A loop-borne phenylalanine stood out on the surface of the target, class I hydrophobin 7 from Pleurotus ostreatus. Together with leucines and an isoleucine on a nearby helix, it offered a nanobody a greasy patch with polar edges.

Target sequence: SPLQVRTSDKCNTGTVHCCNSMKKSDSADISKIASLLQLDVKGVVGDVGLQCSPLVSLVGGGSKCSGQTVCCDQTKFNGLVNIGCSPINVGL

Starting nanobody: QLQLVESGGGLVQAGGSLRLSCTASGSTDVMGWFRQGPGKEREFVAVISRSGSSTYYVDSVKGRFTISRDNAKNTLYLQMNSLKSEDTAVYYCAAIPPPSEGEFYWGKGTRVTVSS

Modelled complex:
Amino acid sequence: SPLQVRTSDKCNTGTVHCCNSMKKSDSADISKIASLLQLDVKGVVGDVGLQCSPLVSLVGGGSKCSGQTVCCDQTKFNGLVNIGCSPINVGL
Amino acid sequence: QLQLVESGGGLVQAGGSLRLSCTASGSTDVMGWFRQGPGKEREFVAVISRSGSSTYYVDSVKGRFTISRDNAKNTLYLQMNSLKSEDTAVYYCAAIPPPSEGEFYWGKGTRVTVSS
Repeated sequence: SPLQVRTSDKCNTGTVHCCNSMKKSDSADISKIASLLQLDVKGVVGDVGLQCSPLVSLVGGGSKCSGQTVCCDQTKFNGLVNIGCSPINVGL
Repeated sequence: QLQLVESGGGLVQAGGSLRLSCTASGSTDVMGWFRQGPGKEREFVAVISRSGSSTYYVDSVKGRFTISRDNAKNTLYLQMNSLKSEDTAVYYCAAIPPPSEGEFYWGKGTRVTVSS
């Protein structure tokens, strides 16, 4: 949507999210939660974001994120597990 | 359509304990708790597998909170011990009905306030 693109303009792919933590797809934490949720994370490129929310700003202020701001390709389980996450491009 | 009803919230002093409950209107697979504190975004707290044999917690609550479920009663629990002011939030029950691999269904929430 044109009205919601201010923060998504910072991602080459995916959309901007605020995540509580970022983990490698092969980490013990990701293996445990993926098994619990019956998710197949084998072959996932990029990091996995845990507990992420989309960052959408409808006003002229900046986004409020107390965690880590990243670009993620897919969200699962209402932002509990977010796939294909990478840092926001340099030069912001 | 799956309905989730939370209870057990209230006002408690720091260091105290509360037990939250959530009753589901039908069968559920994964269940969990999320919370949203004042001026903060929704945060994951804990999830539990269908059988109750596997759990996962956010680091800030490990050792203090225990998630459990009673499938005979379609009820999810969160035992919260050693409560801190940071735990003040509306707590939301979440569940995935079978055979879904999709998104959580949510309850309306129950408010927990931890005073110093």

All structures and binding changes were computed, and none was checked by experiment.

Initially, binder Ile96 and Phe104 rested against that phenylalanine, target Phe77. Binder Val30, Val47 and Tyr56 covered the helix around target Ile33, Leu36 and Leu37, while binder Phe44 met target Gln51 and Leu80. Each variant carried swaps in the nanobody and was built from, and compared with, the best design so far.

Ser54Trp + Glu103Ile was predicted to weaken binding. Ser54 had only grazed target Leu36, and Glu103 target Phe77 and Asn78. The variant could not be placed reliably, leaving the loss unexplained.

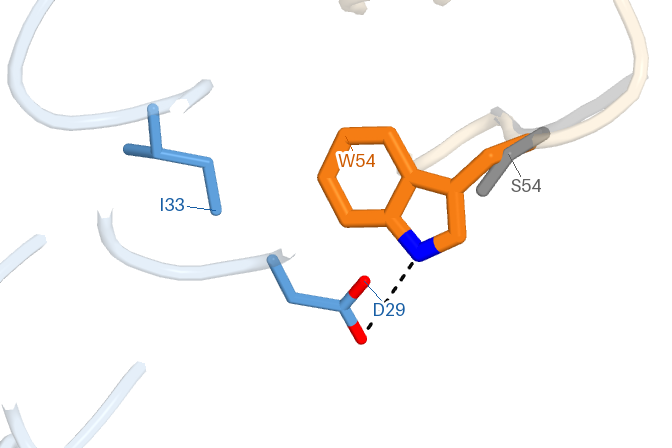
Ser54Trp with target Asp29 and Ile33, the old binder overlaid on the new pose (old side chain gray, new orange, target blue). Only one of the repeated predictions is pictured each time, with dashes for its possible hydrogen bonds; the text counts only contacts that most of the models share.

Asp29Phe + Ser54Leu + Phe104Thr left predicted binding about unchanged. Phe29 reached target Gln38 and Leu54 met target Ser35 and Leu36, but Thr104 only brushed target Phe77, where the ring had packed. The nanobody shifted, gaining other contacts around target Phe77 while losing hydrogen bonds to target Gln51 and Ser53. Gains and losses may have cancelled, and the starting design stayed.

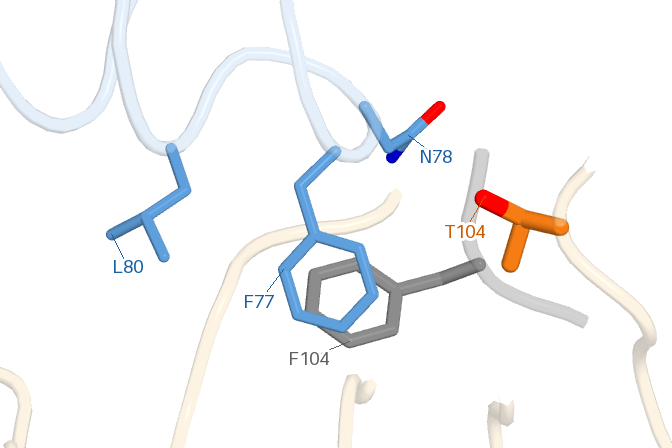
Phe104Thr with target Phe77, Asn78 and Leu80.

With Tyr56Arg + Glu103Arg, predicted affinity decreased. Tyr56 had lain against target Asp29 and Ile33, packing that a flexible, charged arginine might reproduce poorly. No dependable pose emerged to test that idea.

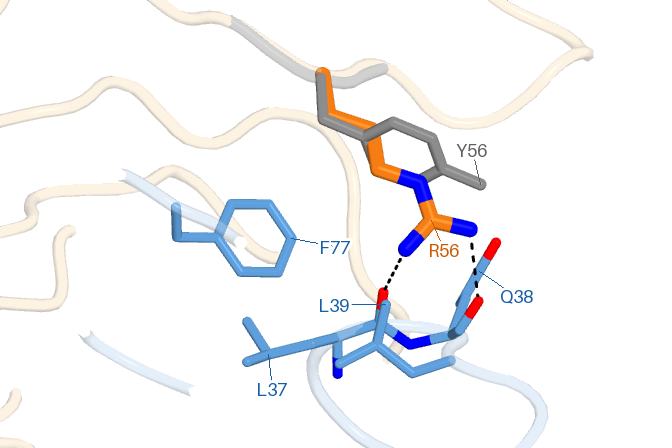
Tyr56Arg in overlay, with target Leu37, Gln38, Leu39 and Phe77.

Ser54Leu + Ile96Asn + Pro97Leu was predicted to bind slightly better and was carried forward. Leu54 settled against target Ser35 and Leu36, plausibly because its longer, nonpolar side chain covered surface that serine scarcely reached. Asn96 kept the contact with target Phe77, and position 97 had no lasting partner before or after.

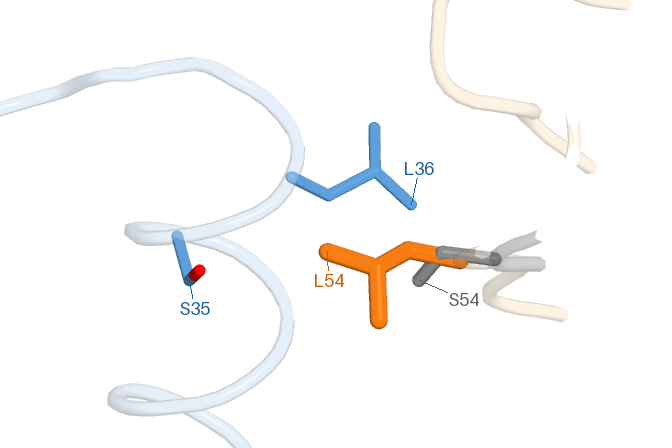
Ser54Leu with target Ser35 and Leu36.

Leu54Ile + Thr55Gln greatly reduced predicted binding. Leu54 had leaned on the target helix beside a backbone hydrogen bond between binder Thr55 and target Lys32. Altered branching may have disturbed this fit, but the new arrangement was uncertain.

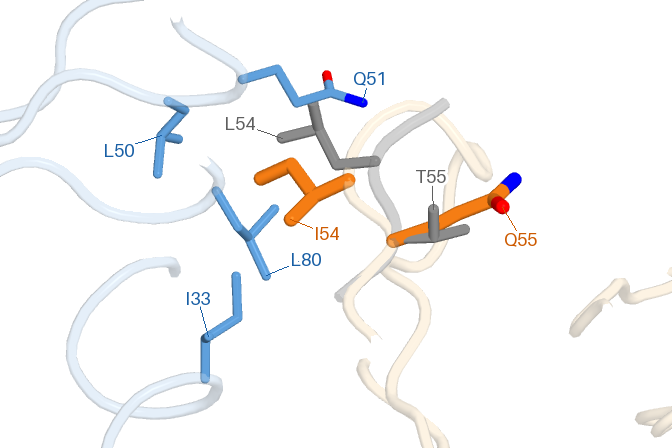
Leu54Ile + Thr55Gln in overlay, with target Ile33, Leu50, Gln51 and Leu80.

Asp29Phe + Phe104Thr was predicted to strengthen binding greatly, and both swaps were kept. Phe29 lay against target Gln38, which aspartate had hardly reached. Thr104 retained contact with target Phe77, although the backbone hydrogen bond to target Asn78 disappeared. Binder Val30 and Phe34 also closed on target Phe77, perhaps because the smaller threonine made room. The same swaps had brought no predicted gain alongside Ser54Leu alone, so the background at binder positions 96 and 97 appeared to matter.

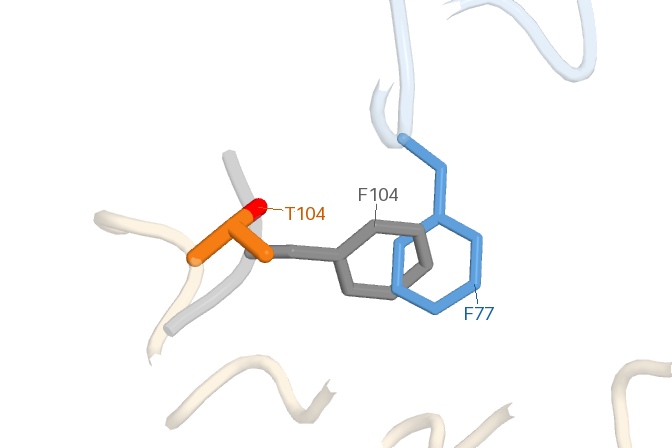
Phe104Thr in overlay, with target Phe77.

Ser49Ile + Thr104Ile was predicted to be very harmful. Ser49 had skimmed target Leu36, and Thr104 had adjoined target Phe77. Larger side chains may have crowded these places, though no trustworthy pose showed how.

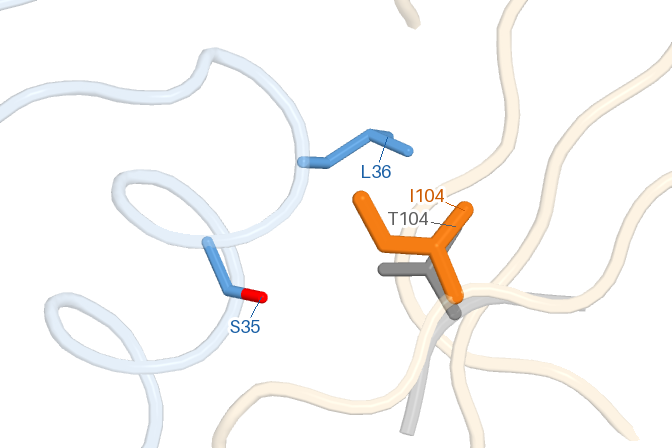
Thr104Ile in overlay, with target Ser35 and Leu36.

For Val30Phe + Leu54Ile + Thr104Leu, predicted affinity decreased sharply, and the placement was unreliable. Val30 had nestled among target Leu36, Leu37 and Phe77. Enlarging both it and Thr104 could have overfilled the space around that ring, despite adding hydrophobic surface.

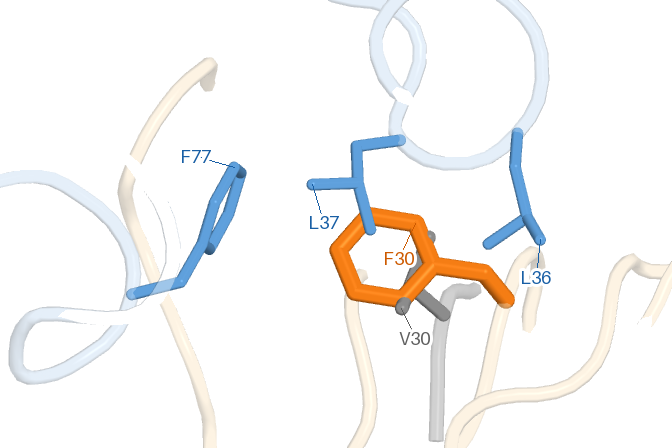
Val30Phe with target Leu36, Leu37 and Phe77.

Phe29Thr + Ser49Trp + Ser100Val was predicted to bind far worse. It removed the ring lying on target Gln38 and the Ser100 hydroxyl, the likely partner in a hydrogen bond to the backbone of target Leu37, while adding bulk at position 49. The new contacts were unresolved, and no single swap could be blamed.

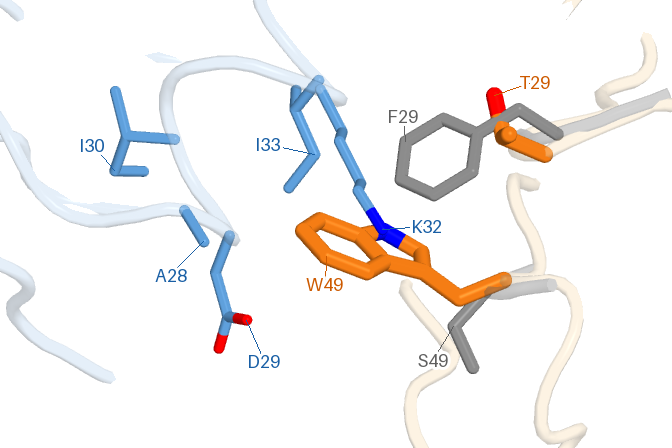
Phe29Thr + Ser49Trp in overlay, with target Asp29, Lys32 and Ile33.

Leu54Asp + Asn96Leu + Ser100Tyr reduced predicted binding. Asp54 all but lost touch with the target helix, consistent with the cost of placing charge against target Leu36. Leu96 still met target Phe77, while Tyr100 traded the hydrogen bond to target Leu37 for packing against target Gln38.

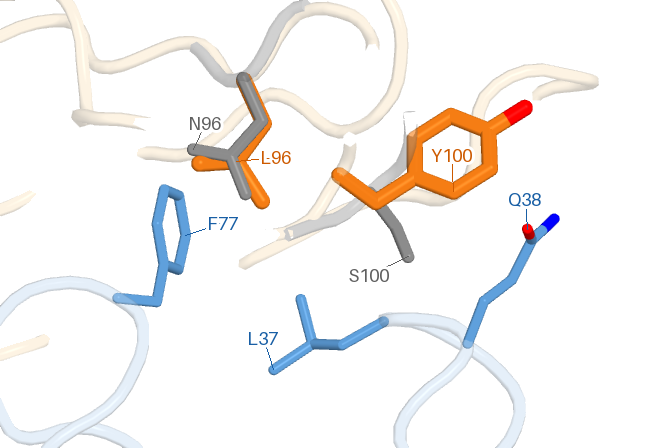
Asn96Leu + Ser100Tyr with target Leu37, Gln38 and Phe77.

Leu54Asp + Asn96Leu was predicted to weaken binding severely. Asp54 again made little contact, and now binder Val30 lost target Leu37 and Phe77, while binder Phe34 also left that ring. Only position 100 distinguished this variant from the previous one, so tyrosine there apparently softened the damage.

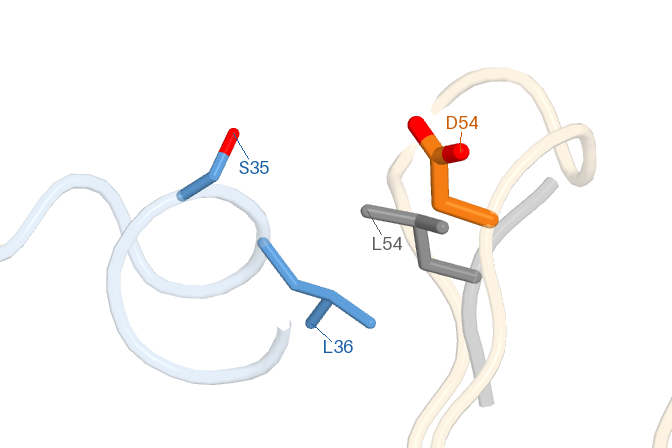
Leu54Asp with target Ser35 and Leu36.

Phe29Lys + Leu54Ile + Thr104Val was predicted to be harmful. Lys29 replaced packing against target Gln38 with a hydrogen bond, and Ile54 kept target Leu36 but exchanged Ser35 for Lys32. Val104 stayed on target Phe77, yet binder Ala94 and Asn96 fell away from it. A looser enclosure of the ring may have outweighed the new bond.

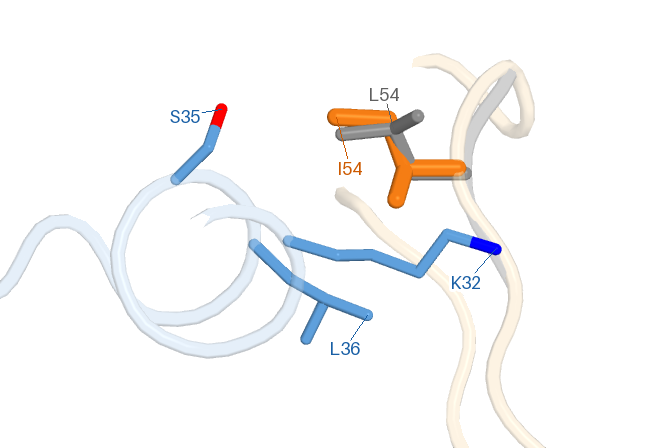
Leu54Ile with target Lys32, Ser35 and Leu36.

After Gly32Glu + Ser49Ile, predicted binding was much reduced, with no credible pose. Gly32 had just touched target Phe77, so glutamate may have pushed bulk and charge toward a nonpolar surface. Ser49Ile, beside target Leu36, could equally have been responsible.

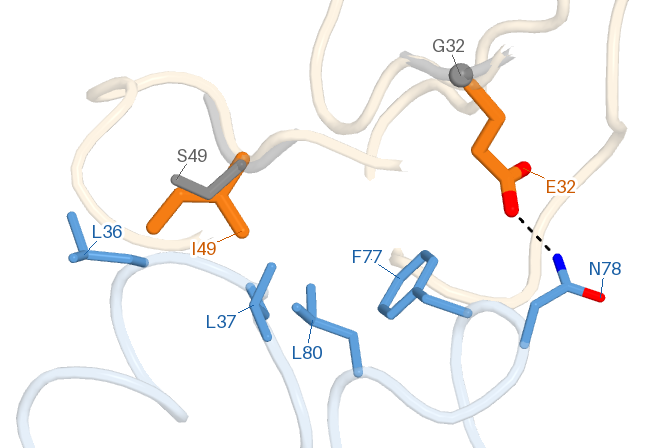
Gly32Glu + Ser49Ile in overlay, with target Leu36, Leu37, Phe77 and Leu80.

Pro98Thr + Ser100Pro increased predicted affinity and became the best design so far. Position 98 had no steady target contact either way. Pro100 gave up the hydrogen bond to target Leu37 and only skimmed that region, but binder Pro99 now rested on target Gln38. Because proline restricts the backbone, relocating one may have reshaped the loop favorably.

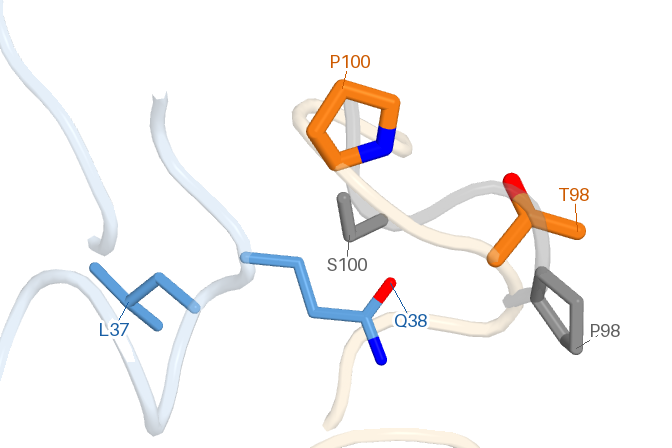
Pro98Thr + Ser100Pro with target Leu37 and Gln38.

Ser53Asp + Pro100Tyr was predicted to be harmless but no improvement, and was not kept. Position 53 still had no steady partner. Tyr100 met target Leu39 and formed a main-chain hydrogen bond with target Leu37, gains possibly offset by a lost salt bridge between binder Glu101 and target Lys76.

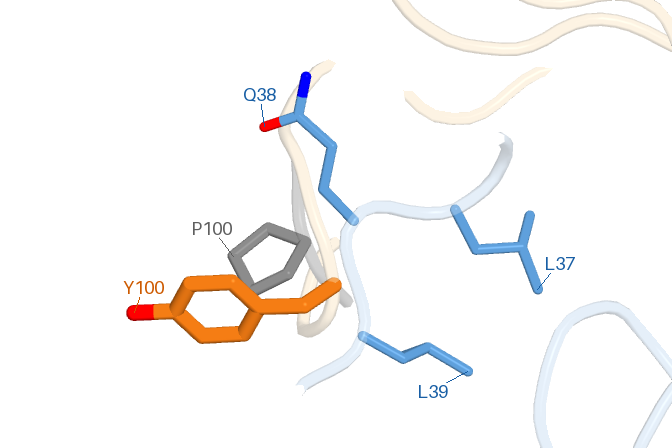
Pro100Tyr with target Leu37, Gln38 and Leu39.

With Ser49Phe + Glu101Tyr, predicted affinity decreased steeply. Neutral tyrosine could not preserve the salt bridge to target Lys76, and phenylalanine added bulk where serine had bordered target Leu36. Either might have mattered, as the variant had no reliable placement.

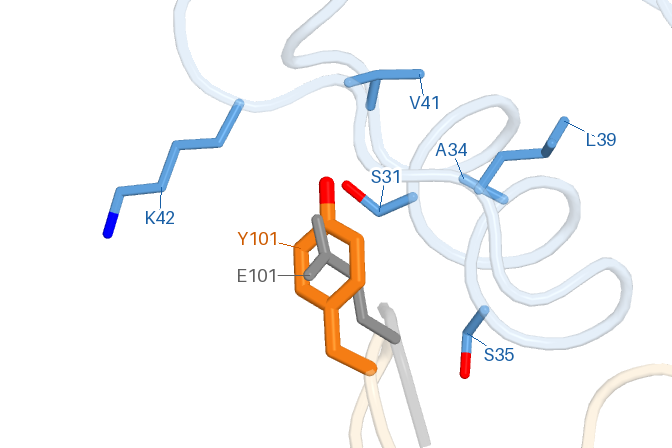
Glu101Tyr in overlay, with target Ser35, Leu39, Val41 and Lys42.

Val47Leu + Tyr56His was predicted to bind much worse. Val47 had fitted against target Phe77 and Leu80, while Tyr56 had hydrogen-bonded to target Asp29 and spread across target Lys32, Ile33 and Leu80. The new pose was doubtful, but even these modest changes in shape may have spoiled a close fit.

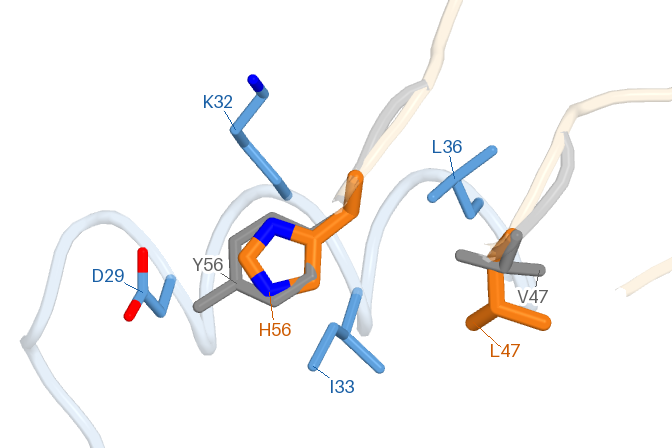
Val47Leu + Tyr56His in overlay, with target Asp29, Lys32, Ile33 and Leu36.

The best design overall carried Asp29Phe + Ser54Leu + Ile96Asn + Pro97Leu + Pro98Thr + Ser100Pro + Phe104Thr. It was predicted to bind far better than the starting nanobody, through an interface modelled with moderate confidence.

Final nanobody: QLQLVESGGGLVQAGGSLRLSCTASGSTFVMGWFRQGPGKEREFVAVISRSGSLTYYVDSVKGRFTISRDNAKNTLYLQMNSLKSEDTAVYYCAANLTPPEGETYWGKGTRVTVSS

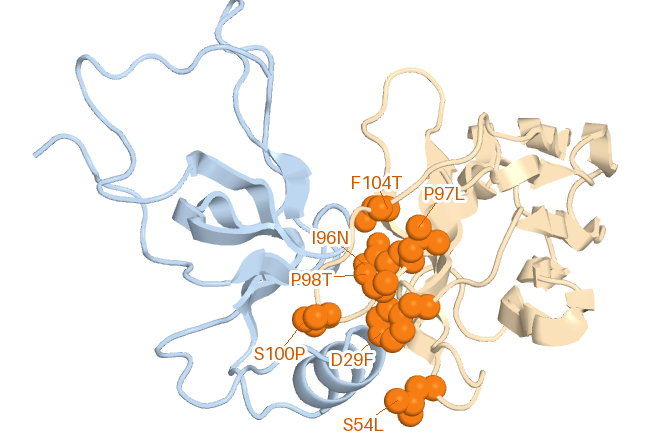
The final complex, with the target pale blue, the binder pale orange and side chains that differ from the start as orange spheres.

The predictions favored a binder that surrounded target Phe77 with compact side chains (Val30, Val47, Ala94, Asn96 and Thr104) alongside the ring of binder Phe34. Along the helix and its neighbors, they favored nonpolar Leu54 against target Leu36, aromatic Phe29 against target Leu37 and Gln38, and Tyr56, which supplied both broad packing and a hydrogen bond to target Asp29. Binder Phe44 covered target Gln51 and Leu80, while the loop carrying Pro99 and Pro100 met target Gln38 and presented acidic Glu101 to target Lys76.

The predictions disfavored variants with more bulk at binder positions 30, 32, 47 or 49, aspartate or isoleucine at 54, aliphatic replacements for Thr104, or the loss of Phe29, Tyr56 or Glu101. Those swaps came in combinations, so each warning remained tentative. Together they suggested that this greasy site rewarded a close fit more than added hydrophobic bulk.